# Teaching a Nanobody to Hold a Bacterial ATPase-like Domain

The target is a bacterial protein domain of the histidine kinase/HSP90-like ATPase family, a fold best known for binding ATP. The binder is a nanobody, a single antibody domain that makes most of its contacts through three variable loops, the CDRs. Everything here is computed, not measured: a model builds each complex, and each binding effect is a prediction scored from that modelled interface.

Target sequence: MTRHNHISLLPSLRERLRRDSAVPVSPSSSGMGVLLSYTGLVDGDMIAHLVQLAERALHHSPRTRKEVKRATFVLIEAIQNVLHHGHIDDRGDITLYLTLENTPLGYQLHCGNLMEEDTAAQLTERIGELNNLSHSELRKAYIDALCQGGQDVRFGNAGLGLISMAKRTAGPIEFESVPHESGLRMVTLTATIQG

Starting nanobody: EVQLQESGGGLVQAGGSLRLSCAASGRGVPIYNMGWFRQAPGKEREFVAEITAFGDDTYYADSVKGRFTISRDNAKNTVYLQMNSLKPEDTAVYYCAAHLLLRRSTRYWGQGTQVTVSS

The two are predicted to dock like this:
């Protein structure tokens, strides 16, 4: 049993789909534990606010500047993944469930959202493939993706975000997809960042 | 909106060196992965080099590895491509590209600068 947090998230995510207002959580003064917790709408403006809050919280934690930069990269890429692949509800909105935590093993990011079944299956397969690549293979995959996107924006940065996360994540990126009552998938991405 | 201004192109003899610059301007936090692509006549635009937003990593096409070096000065929002040991095959229009991390679905391109390497 490797995903008990995944199961406990399902009821809370269903409640949040009622469009309850969410309030970003300030980090503790000690810098350990939950640094940022956000549940709510996500769009281009919200990403900037979340990154700003996260950077403040990360700088108050007892970790290196390199770890802070890596965590910031992974945070941005994870939220962008939700914006590009997340389910758009009847109001035209995408809901994000985000937790950034400072743990003894490193920074840990949890990112949840609803997703269409076919998209969740594609991401599950792609993340699995990336988790099997060596560091040098991830670098090659990144360059190959850049070359494919260099001439036409419409064929652009497919997969660059996931490769970037994989390069910066300690161990495998954890990605879970379970059935949701709506007929969609509830997906949860978990990444650990170490220096 | 990000605007990219390229400079440093020109004519150089084989074996010579050039340094390209690309200055980025626009509103917001200057968090861009930035790099260079090139396009020779009759060929597809190809990747040359990229440096990440925080400068923590660099990438090079195999054809330029060891000869070209990408660097950045974030105080000036400028990326440099130092091109050494130039070959006639390096002749191309060189384009600066930027991927804004907070709006990464959009890639911005400069207007291009000509590099011509004579034998």
């Amino acid at each position: 049993m490797t995903r008990h947090n995944h199961i406990s998230l399902l009821p809370s995510l269903r409640e949040r789909l009622r469009r309850d207002s969410a309030v970003p959580v300030s980090p503790s003064s000690s810098g350990m534990g939950v640094l940022l917790s956000y549940t709510g709408l996500v769009d281009g403006d919200m990403i900037a606010h979340l990154v700003q809050l996260a950077e403040r919280a990360l700088h108050h934690s007892p970790r290196t500047r390199k770890e802070v930069k890596r965590a910031t990269f992974v945070l941005i890429e994870a939220i962008q993944n939700v914006l590009h692949h997340g389910h758009i509800d009847d109001r035209g909105d995408i809901t994000l469930y985000l937790t950034l935590e400072n743990t003894p093993l490193g920074y840990q990011l949890h990112c949840g959202n609803l997703m269409e079944e076919d998209t969740a299956a594609q991401l599950t397969e792609r993340i699995g493939e990336l988790n099997n690549l060596s560091h040098s293979e991830l670098r090659k995959a990144y360059i190959d993706a850049l070359c494919q996107g260099g001439q036409d924006v419409r064929f652009g940065n497919a997969g660059l975000g996931l490769i970037s996360m994989a390069k910066r994540t300690a161990g495998p990126i954890e990605f879970e997809s379970v059935p949701h009552e709506s007929g969609l998938r509830m997906v949860t991405l978990t990444a650990t960042i170490q220096g | 909106e990000v605007q990219l201004q390229e400079s440093g192109g020109g004519l150089v003899q084989a074996g010579g060196s050039l340094r390209l610059s690309c200055a980025a301007s626009g509103r917001g936090v200057p968090i861009y992965n930035m790099g260079w692509f090139r396009q020779a006549p009759g060929k597809e635009r190809e990747f040359v080099a990229e440096i990440t937003a925080f400068g923590d990593d660099t990438y090079y096409a195999d054809s330029v590895k060891g000869r070209f070096t990408i660097s950045r000065d974030n105080a000036k929002n400028t990326v440099y491509l130092q091109m050494n040991s130039l070959k006639p095959e390096d002749t191309a229009v060189y384009y600066c590209a930027a991927h804004l991390l907070l709006r990464r679905s959009t890639r911005y391109w400069g207007q291009g600068t000509q590099v011509t390497v004579s034998s």

Residues are numbered sequentially along each chain, not by an antibody scheme. The site lies mostly on target helices, with a glycine-rich loop at its edge. It offers greasy residues such as Phe73, Ile76, Ile143 and Leu146, basic ones such as Arg139, Lys167 and Arg168, and the acidic Glu77. The starting nanobody is the first template, and each mutant is compared with the template of the moment.

## Leucine in place of Asp56, methionine in place of Thr58

Could I trouble you to assess whether leucine in place of Asp56, together with methionine in place of Thr58, turns this nanobody into a better or a worse binder? Both positions are in CDR2.

A much worse binder, by prediction. In the template, Asp56 forms a salt bridge with the target's Arg168, and the backbone of Thr58 hydrogen-bonds to Arg139. The mutant gives no trustworthy placement, so its new contacts can't be read. Leucine has no charge to offer Arg168, which probably hurts, though the two changes aren't separated. The template stays as it is.

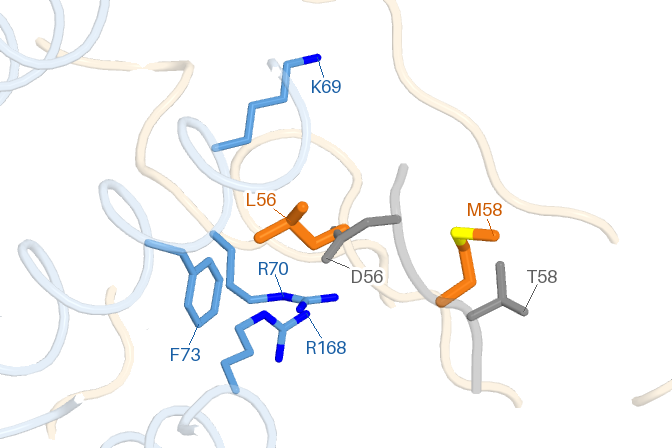
Leucine in place of Asp56 and methionine in place of Thr58, near the target's Lys69, Arg70, Phe73 and Arg168, with old side chains gray, new ones orange and target residues blue. Dashes in these pictures mark polar contacts in a single prediction; the description keeps to bonds found in a majority of the models.

## Serine in place of Glu50, glutamate in place of Asp56

Would you expect serine in place of Glu50 and glutamate in place of Asp56, both in CDR2, to help this binder engage the target?

No, the pair is expected to hinder engagement severely. Glu50 hydrogen-bonds to the target's Tyr142 and rests against Tyr142 and Leu146, while Asp56 pairs with Arg168. The model can't settle on a pose for the mutant. Serine is shorter than glutamate and may not reach what Glu50 reaches; glutamate at 56 at least keeps the negative charge. Which change does the damage is unknown, and neither is kept.

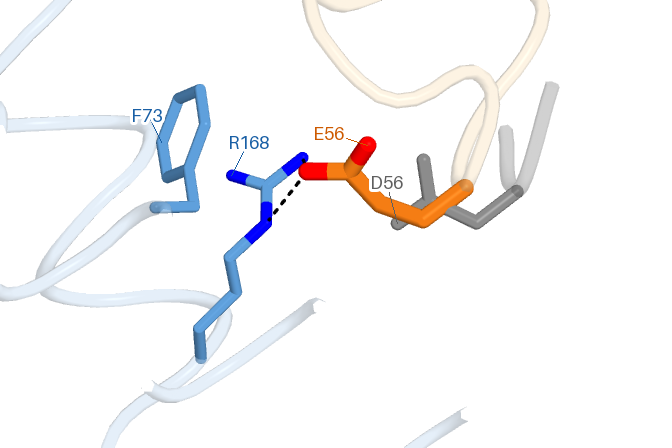
Glutamate in place of Asp56, near the target's Phe73 and Arg168.

## Tyrosine in place of Ile31, leucine in place of Phe54

If you can, please tell me: with tyrosine in place of Ile31 in CDR1 and leucine in place of Phe54 in CDR2, does the binder become less sticky toward the target?

Yes, far less sticky, the model predicts. Ile31 has no steady contact in the template, but Phe54 lies against the target's Lys69, Thr72 and Phe73. No reliable pose emerges for the mutant. Leucine is greasy but lacks an aromatic ring, a plausible loss beside Phe73, yet the pair alone can't assign blame. The template is unchanged.

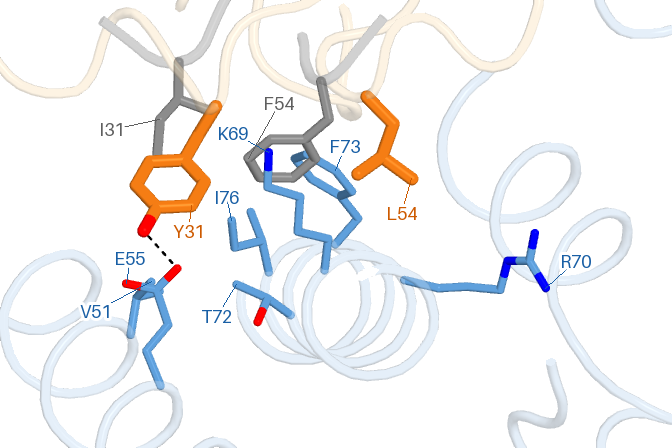
Tyrosine in place of Ile31 and leucine in place of Phe54, near the target's Val51, Glu55, Lys69, Arg70, Thr72, Phe73 and Ile76.

## Lysine in place of Tyr59

Could I trouble you to judge whether lysine in place of Tyr59, at the end of CDR2, makes a better or a worse binder?

A much worse one, according to the prediction. Tyr59 nestles among the target's Arg139, Tyr142, Ile143 and Lys167, and hydrogen-bonds to Lys167. With lysine, the modelled complex loses any dependable arrangement. A likely reason is charge: lysine brings a positive group to a spot that already holds Arg139 and Lys167. Tyr59 stays in the template.

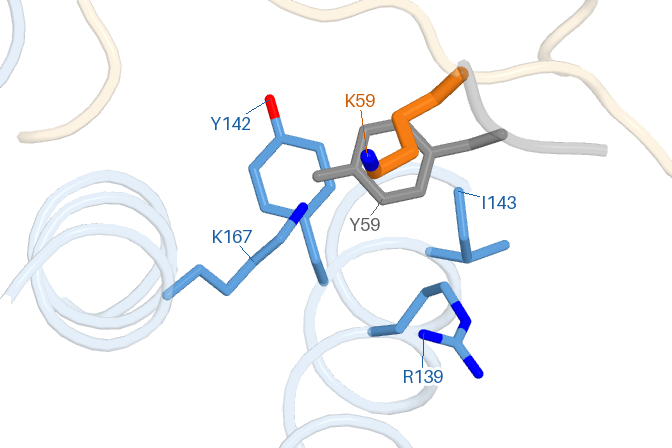
Lysine in place of Tyr59, near the target's Arg139, Tyr142, Ile143 and Lys167.

## Tyrosine in place of Ile31

Would you expect tyrosine in place of Ile31, this time on its own, to help the binder engage the target?

No, it is predicted to hinder engagement badly. Ile31 makes no steady contact to lose, and the mutant has no credible pose to show what tyrosine does instead, so the contacts don't explain the drop. The result does show that this change alone is enough for a large predicted loss here, leaving leucine's share in the earlier pair unknown. Ile31 remains.

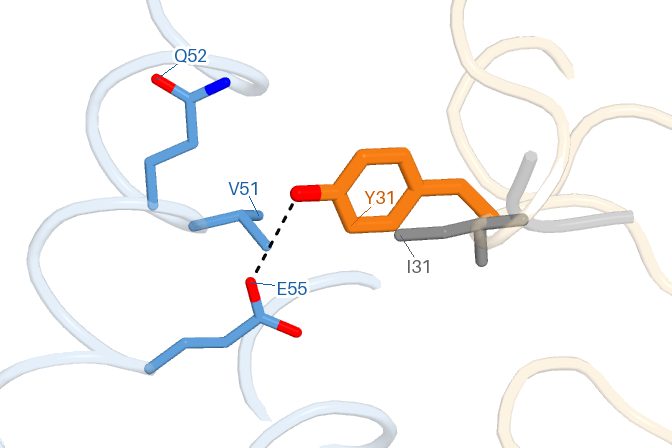
Tyrosine in place of Ile31, near the target's Val51, Gln52 and Glu55.

## Tryptophan in place of Tyr59

If you can, please tell me: with tryptophan in place of Tyr59, does the binder become less sticky toward the target?

Yes, much less sticky, by prediction. Tyr59 has the same neighbours as before: Arg139, Tyr142, Ile143 and Lys167. Tryptophan keeps an aromatic ring, yet the model again finds no pose it can trust. Tryptophan is bulkier, and the pocket may not have room for it. The template, still the starting nanobody, keeps its tyrosine.

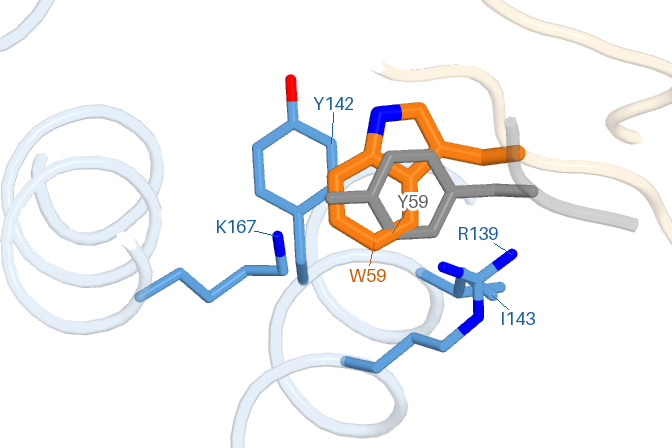
Tryptophan in place of Tyr59, near the target's Arg139, Tyr142, Ile143 and Lys167.

## Aspartate in place of Gly55, asparagine in place of Arg104

Could I trouble you to assess whether aspartate in place of Gly55 in CDR2, with asparagine in place of Arg104 in CDR3, yields a better or a worse binder?

A better binder, the model predicts. Gly55 has no steady contact, whereas Asp55 forms a salt bridge with the target's Arg168. Asp56 gives up its own bridge to that arginine, and Thr52 gains a hydrogen bond to it. Arg104 had paired with Glu77 and rested on Gln80; Asn104 holds nothing steadily. The nanobody also shifts on the target. The new negative charge facing Arg168 probably helps, but the two changes come as a pair. Both enter the template.

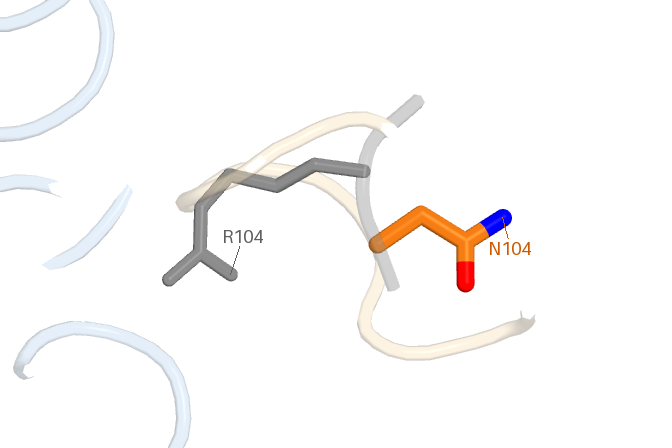
Asparagine in place of Arg104, with the old binder laid onto the new pose; no target residue is close enough to be drawn.

## Tyrosine in place of Ile31, on the new template

Would you expect tyrosine in place of Ile31 to help the binder engage the target now that Asp55 and Asn104 are present?

Yes, it should help a great deal, by prediction. Ile31 is still without a steady contact, while Tyr31 packs against the target's Val51 and Glu55 and hydrogen-bonds to Glu55. Phe54 also gains contact with Lys69, and Leu102 with Ala48. Tyrosine can pair a greasy ring with a polar hydroxyl, which seems to suit this spot. Why the same change fails on the starting nanobody isn't clear from the contacts, though the shifted pose may matter. Tyr31 joins the template.

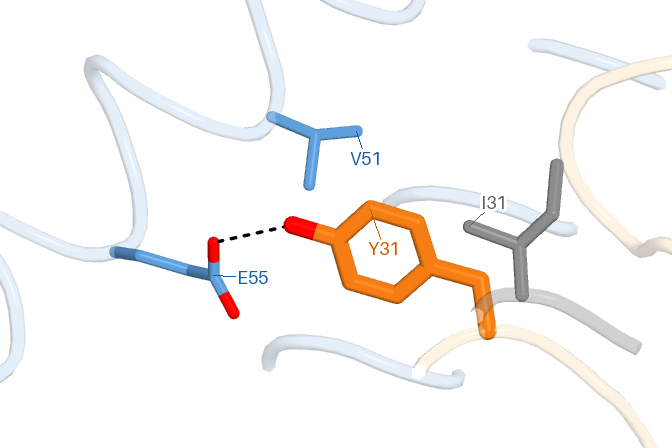
Tyrosine in place of Ile31, near the target's Val51 and Glu55.

## Tryptophan in place of Thr52, serine in place of Arg107

If you can, please tell me: with tryptophan in place of Thr52 in CDR2 and serine in place of Arg107 in CDR3, does the binder become less sticky toward the target?

Yes, far less sticky, the prediction says. Thr52 hydrogen-bonds to the target's Arg168, and Arg107 only grazes Leu146, Gly149 and Gly150. The mutant has no pose worth reading. Tryptophan is far larger than threonine and may crowd the interface, but the pair doesn't isolate it. Neither change is kept.

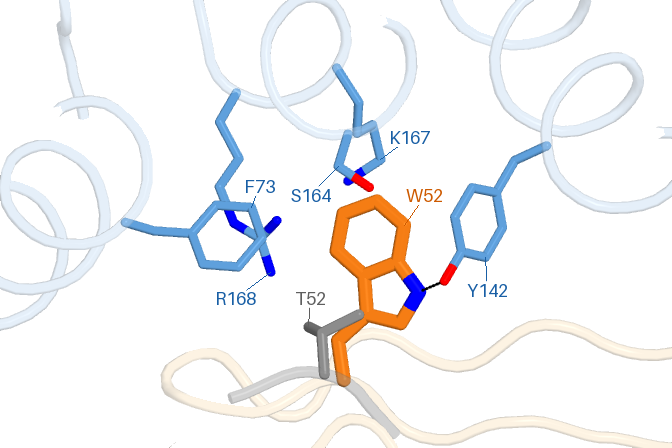
Tryptophan in place of Thr52, near the target's Phe73, Tyr142, Ser164, Lys167 and Arg168.

## Tyrosine in place of Phe54, lysine in place of Arg107

Could I trouble you to say whether tyrosine in place of Phe54, along with lysine in place of Arg107, gives a better or a worse binder?

A much worse binder, as modelled. Phe54 packs against the target's Lys69, Thr72, Phe73 and Ile76; Tyr54 keeps only Thr72 and Ile76. Lys107 loses even the light touch of Arg107. The pose moves, and Tyr31 loses its contacts with Val51 and Glu55. Tyrosine's added polar group may fit poorly in this greasy patch, though lysine's part is unresolved. The template keeps Phe54 and Arg107.

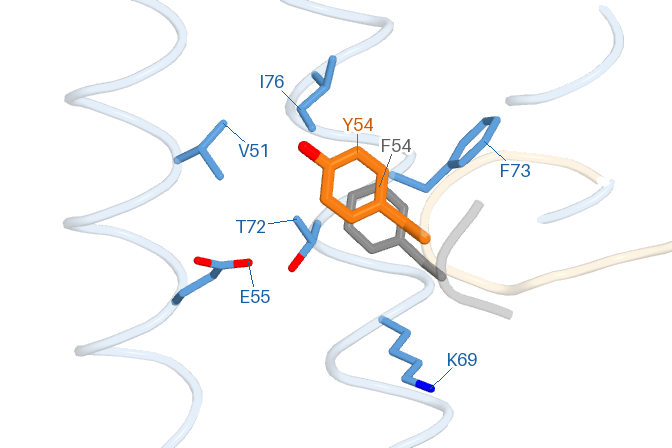
Tyrosine in place of Phe54, near the target's Val51, Glu55, Lys69, Thr72, Phe73 and Ile76.

## Arginine in place of His99, glycine in place of Asn104

Would you expect arginine in place of His99 and glycine in place of Asn104, both in CDR3, to help the binder engage the target?

Yes, the pair is predicted to help. His99 has no steady contact, but Arg99 forms a salt bridge with the target's Glu77 and packs on Asn157. Asn104 had rested on Gln80 and His84, with a hydrogen bond to His84; Gly104 merely brushes them. Leu101 gains Ile76, and Ser105 gains Asn157. The opposite charges of Arg99 and Glu77 offer a likely reason, although glycine's effect isn't separated. Both changes enter the template.

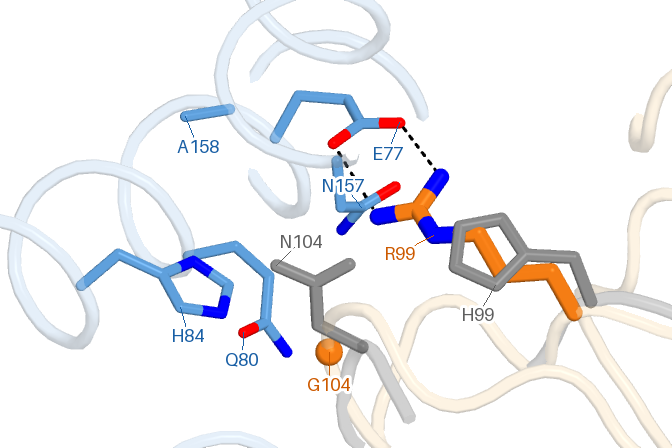
Arginine in place of His99 and glycine in place of Asn104, near the target's Glu77, Gln80, His84, Asn157 and Ala158.

## Isoleucine in place of Thr58, glutamine in place of Leu101

If you can, please tell me: with isoleucine in place of Thr58 in CDR2 and glutamine in place of Leu101 in CDR3, does the binder become less sticky toward the target?

Yes, less sticky, by prediction. Ile58 keeps the backbone hydrogen bond to the target's Arg139. Leu101 packs on Phe73 and Ile76 and bonds through its backbone to Gln80; Gln101 rests on Glu77 instead. Arg99 swaps its Glu77 bridge and Asn157 contact for a hydrogen bond to Tyr142. Polar glutamine is probably a poor substitute beside Phe73 and Ile76, but the changes arrive together. The template stands.

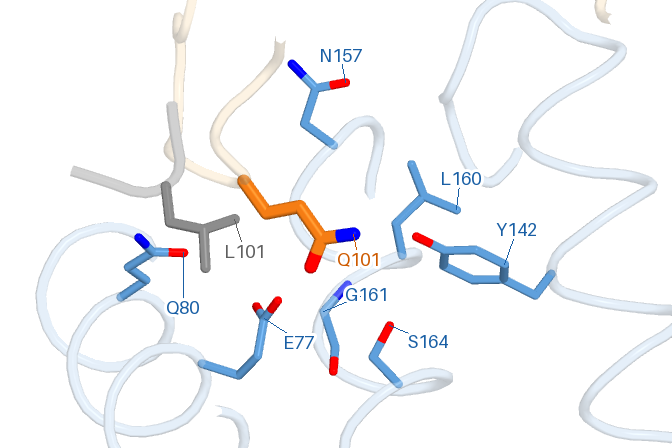
Glutamine in place of Leu101, with the old binder laid onto the new pose, near the target's Glu77, Gln80, Tyr142, Asn157, Leu160, Gly161 and Ser164.

## Arginine in place of Leu102

Could I trouble you to assess whether arginine in place of Leu102, in CDR3, makes a better or a worse binder?

A worse binder, the model predicts. Leu102 packs on the target's Ile47, Ala48 and Ile76. Arg102 abandons all three for Gln80, keeping only the backbone hydrogen bond to Gln80. Arg99 again loses Glu77 and Asn157 and turns to Tyr142. A charged side chain probably suits this greasy patch badly. Leu102 stays.

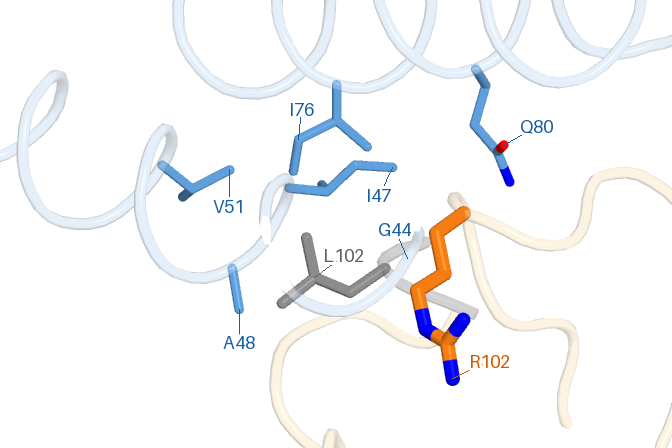
Arginine in place of Leu102, near the target's Gly44, Ile47, Ala48, Val51, Ile76 and Gln80.

## Glutamate in place of Asp57, glycine in place of Ser105

Would you expect glutamate in place of Asp57 in CDR2 and glycine in place of Ser105 in CDR3 to help the binder engage the target?

No, predicted engagement seems about unchanged. Asp57 bridges the target's Arg139 and Lys167; Glu57 bridges Arg70, Lys167 and Arg168. Gly105 loses the contact with Asn157, as does Arg99, and Arg107 loses its hydrogen bond to the backbone of Gly149. Keeping a negative charge among basic residues may offset those losses. The template isn't replaced.

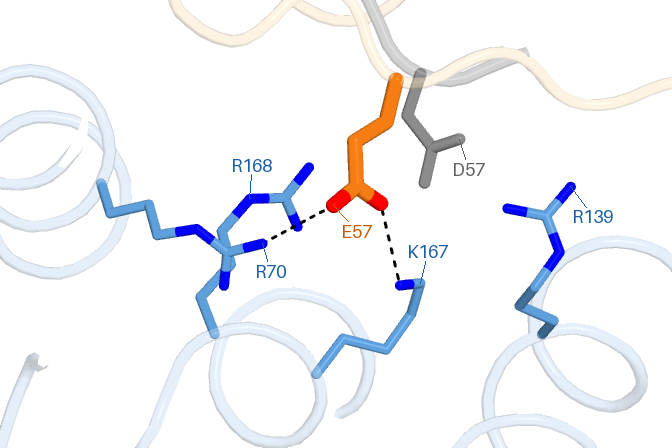
Glutamate in place of Asp57, near the target's Arg70, Arg139, Lys167 and Arg168.

## Glycine in place of Ser105

If you can, please tell me: with glycine alone in place of Ser105, does the binder become less sticky toward the target?

No, about equally sticky, by prediction. Ser105 packs on the target's Asn157; Gly105 reaches it through a backbone hydrogen bond instead. Arg99 loses Asn157, Leu101 loses Ile76, and Arg107 again loses the Gly149 backbone. The new bond may partly compensate. Ser105 remains in the template.

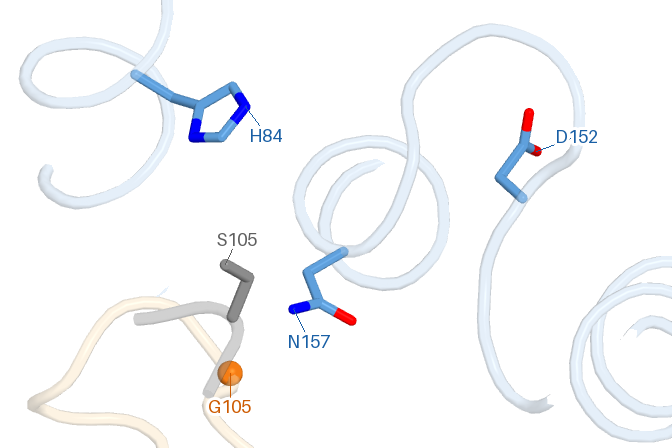
Glycine in place of Ser105, near the target's His84, Asp152 and Asn157.

## The design that stands

The best design is the template carrying Tyr31, Asp55, Arg99 and Gly104. It is predicted to bind far better than the starting nanobody, and its modelled interface is confident.

Final nanobody: EVQLQESGGGLVQAGGSLRLSCAASGRGVPYYNMGWFRQAPGKEREFVAEITAFDDDTYYADSVKGRFTISRDNAKNTVYLQMNSLKPEDTAVYYCAARLLLRGSTRYWGQGTQVTVSS

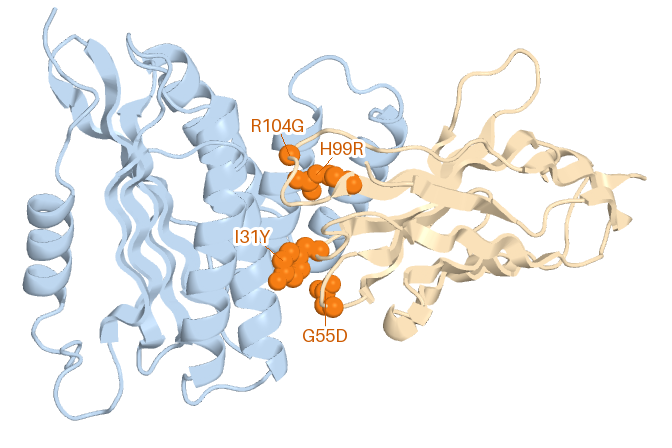
The whole final complex, with the target pale blue, the binder pale orange and the side chains that differ from the start shown as orange spheres.

## What this target wants from a binder

The predictions favor greasy side chains against the target's helices. Phe54 covers Lys69, Thr72, Phe73 and Ile76; Leu101 covers Phe73 and Ile76; Leu102 covers Ile47, Ala48 and Ile76. Arginine at 102 is predicted to cost binding by itself. Glutamine at 101, and leucine or tyrosine at 54, appear only in losing pairs, so the case against them is weaker.

Tyr59 suits its place among Arg139, Tyr142, Ile143 and Lys167: lysine and tryptophan each do far worse alone, so neither a positive charge nor extra bulk is advisable there.

Basic residues on the target call for acids on the binder. Asp55 meets Arg168, and Asp57 meets Arg139 and Lys167, where glutamate also seems tolerable. Glu50 serves Tyr142 and Leu146, but its replacement was tried only in a pair. In the other direction, Arg99 answers the target's Glu77, though its gain came alongside Gly104.

Tyr31 is favored for reaching Glu55, but only in the context of Asp55 and the shifted pose; on the starting nanobody it fails. A side chain's value depends on how the whole binder sits. Ser105, by contrast, looks replaceable by glycine. Large side chains at Thr52 are best treated with caution, since tryptophan there was tried only alongside a change at Arg107.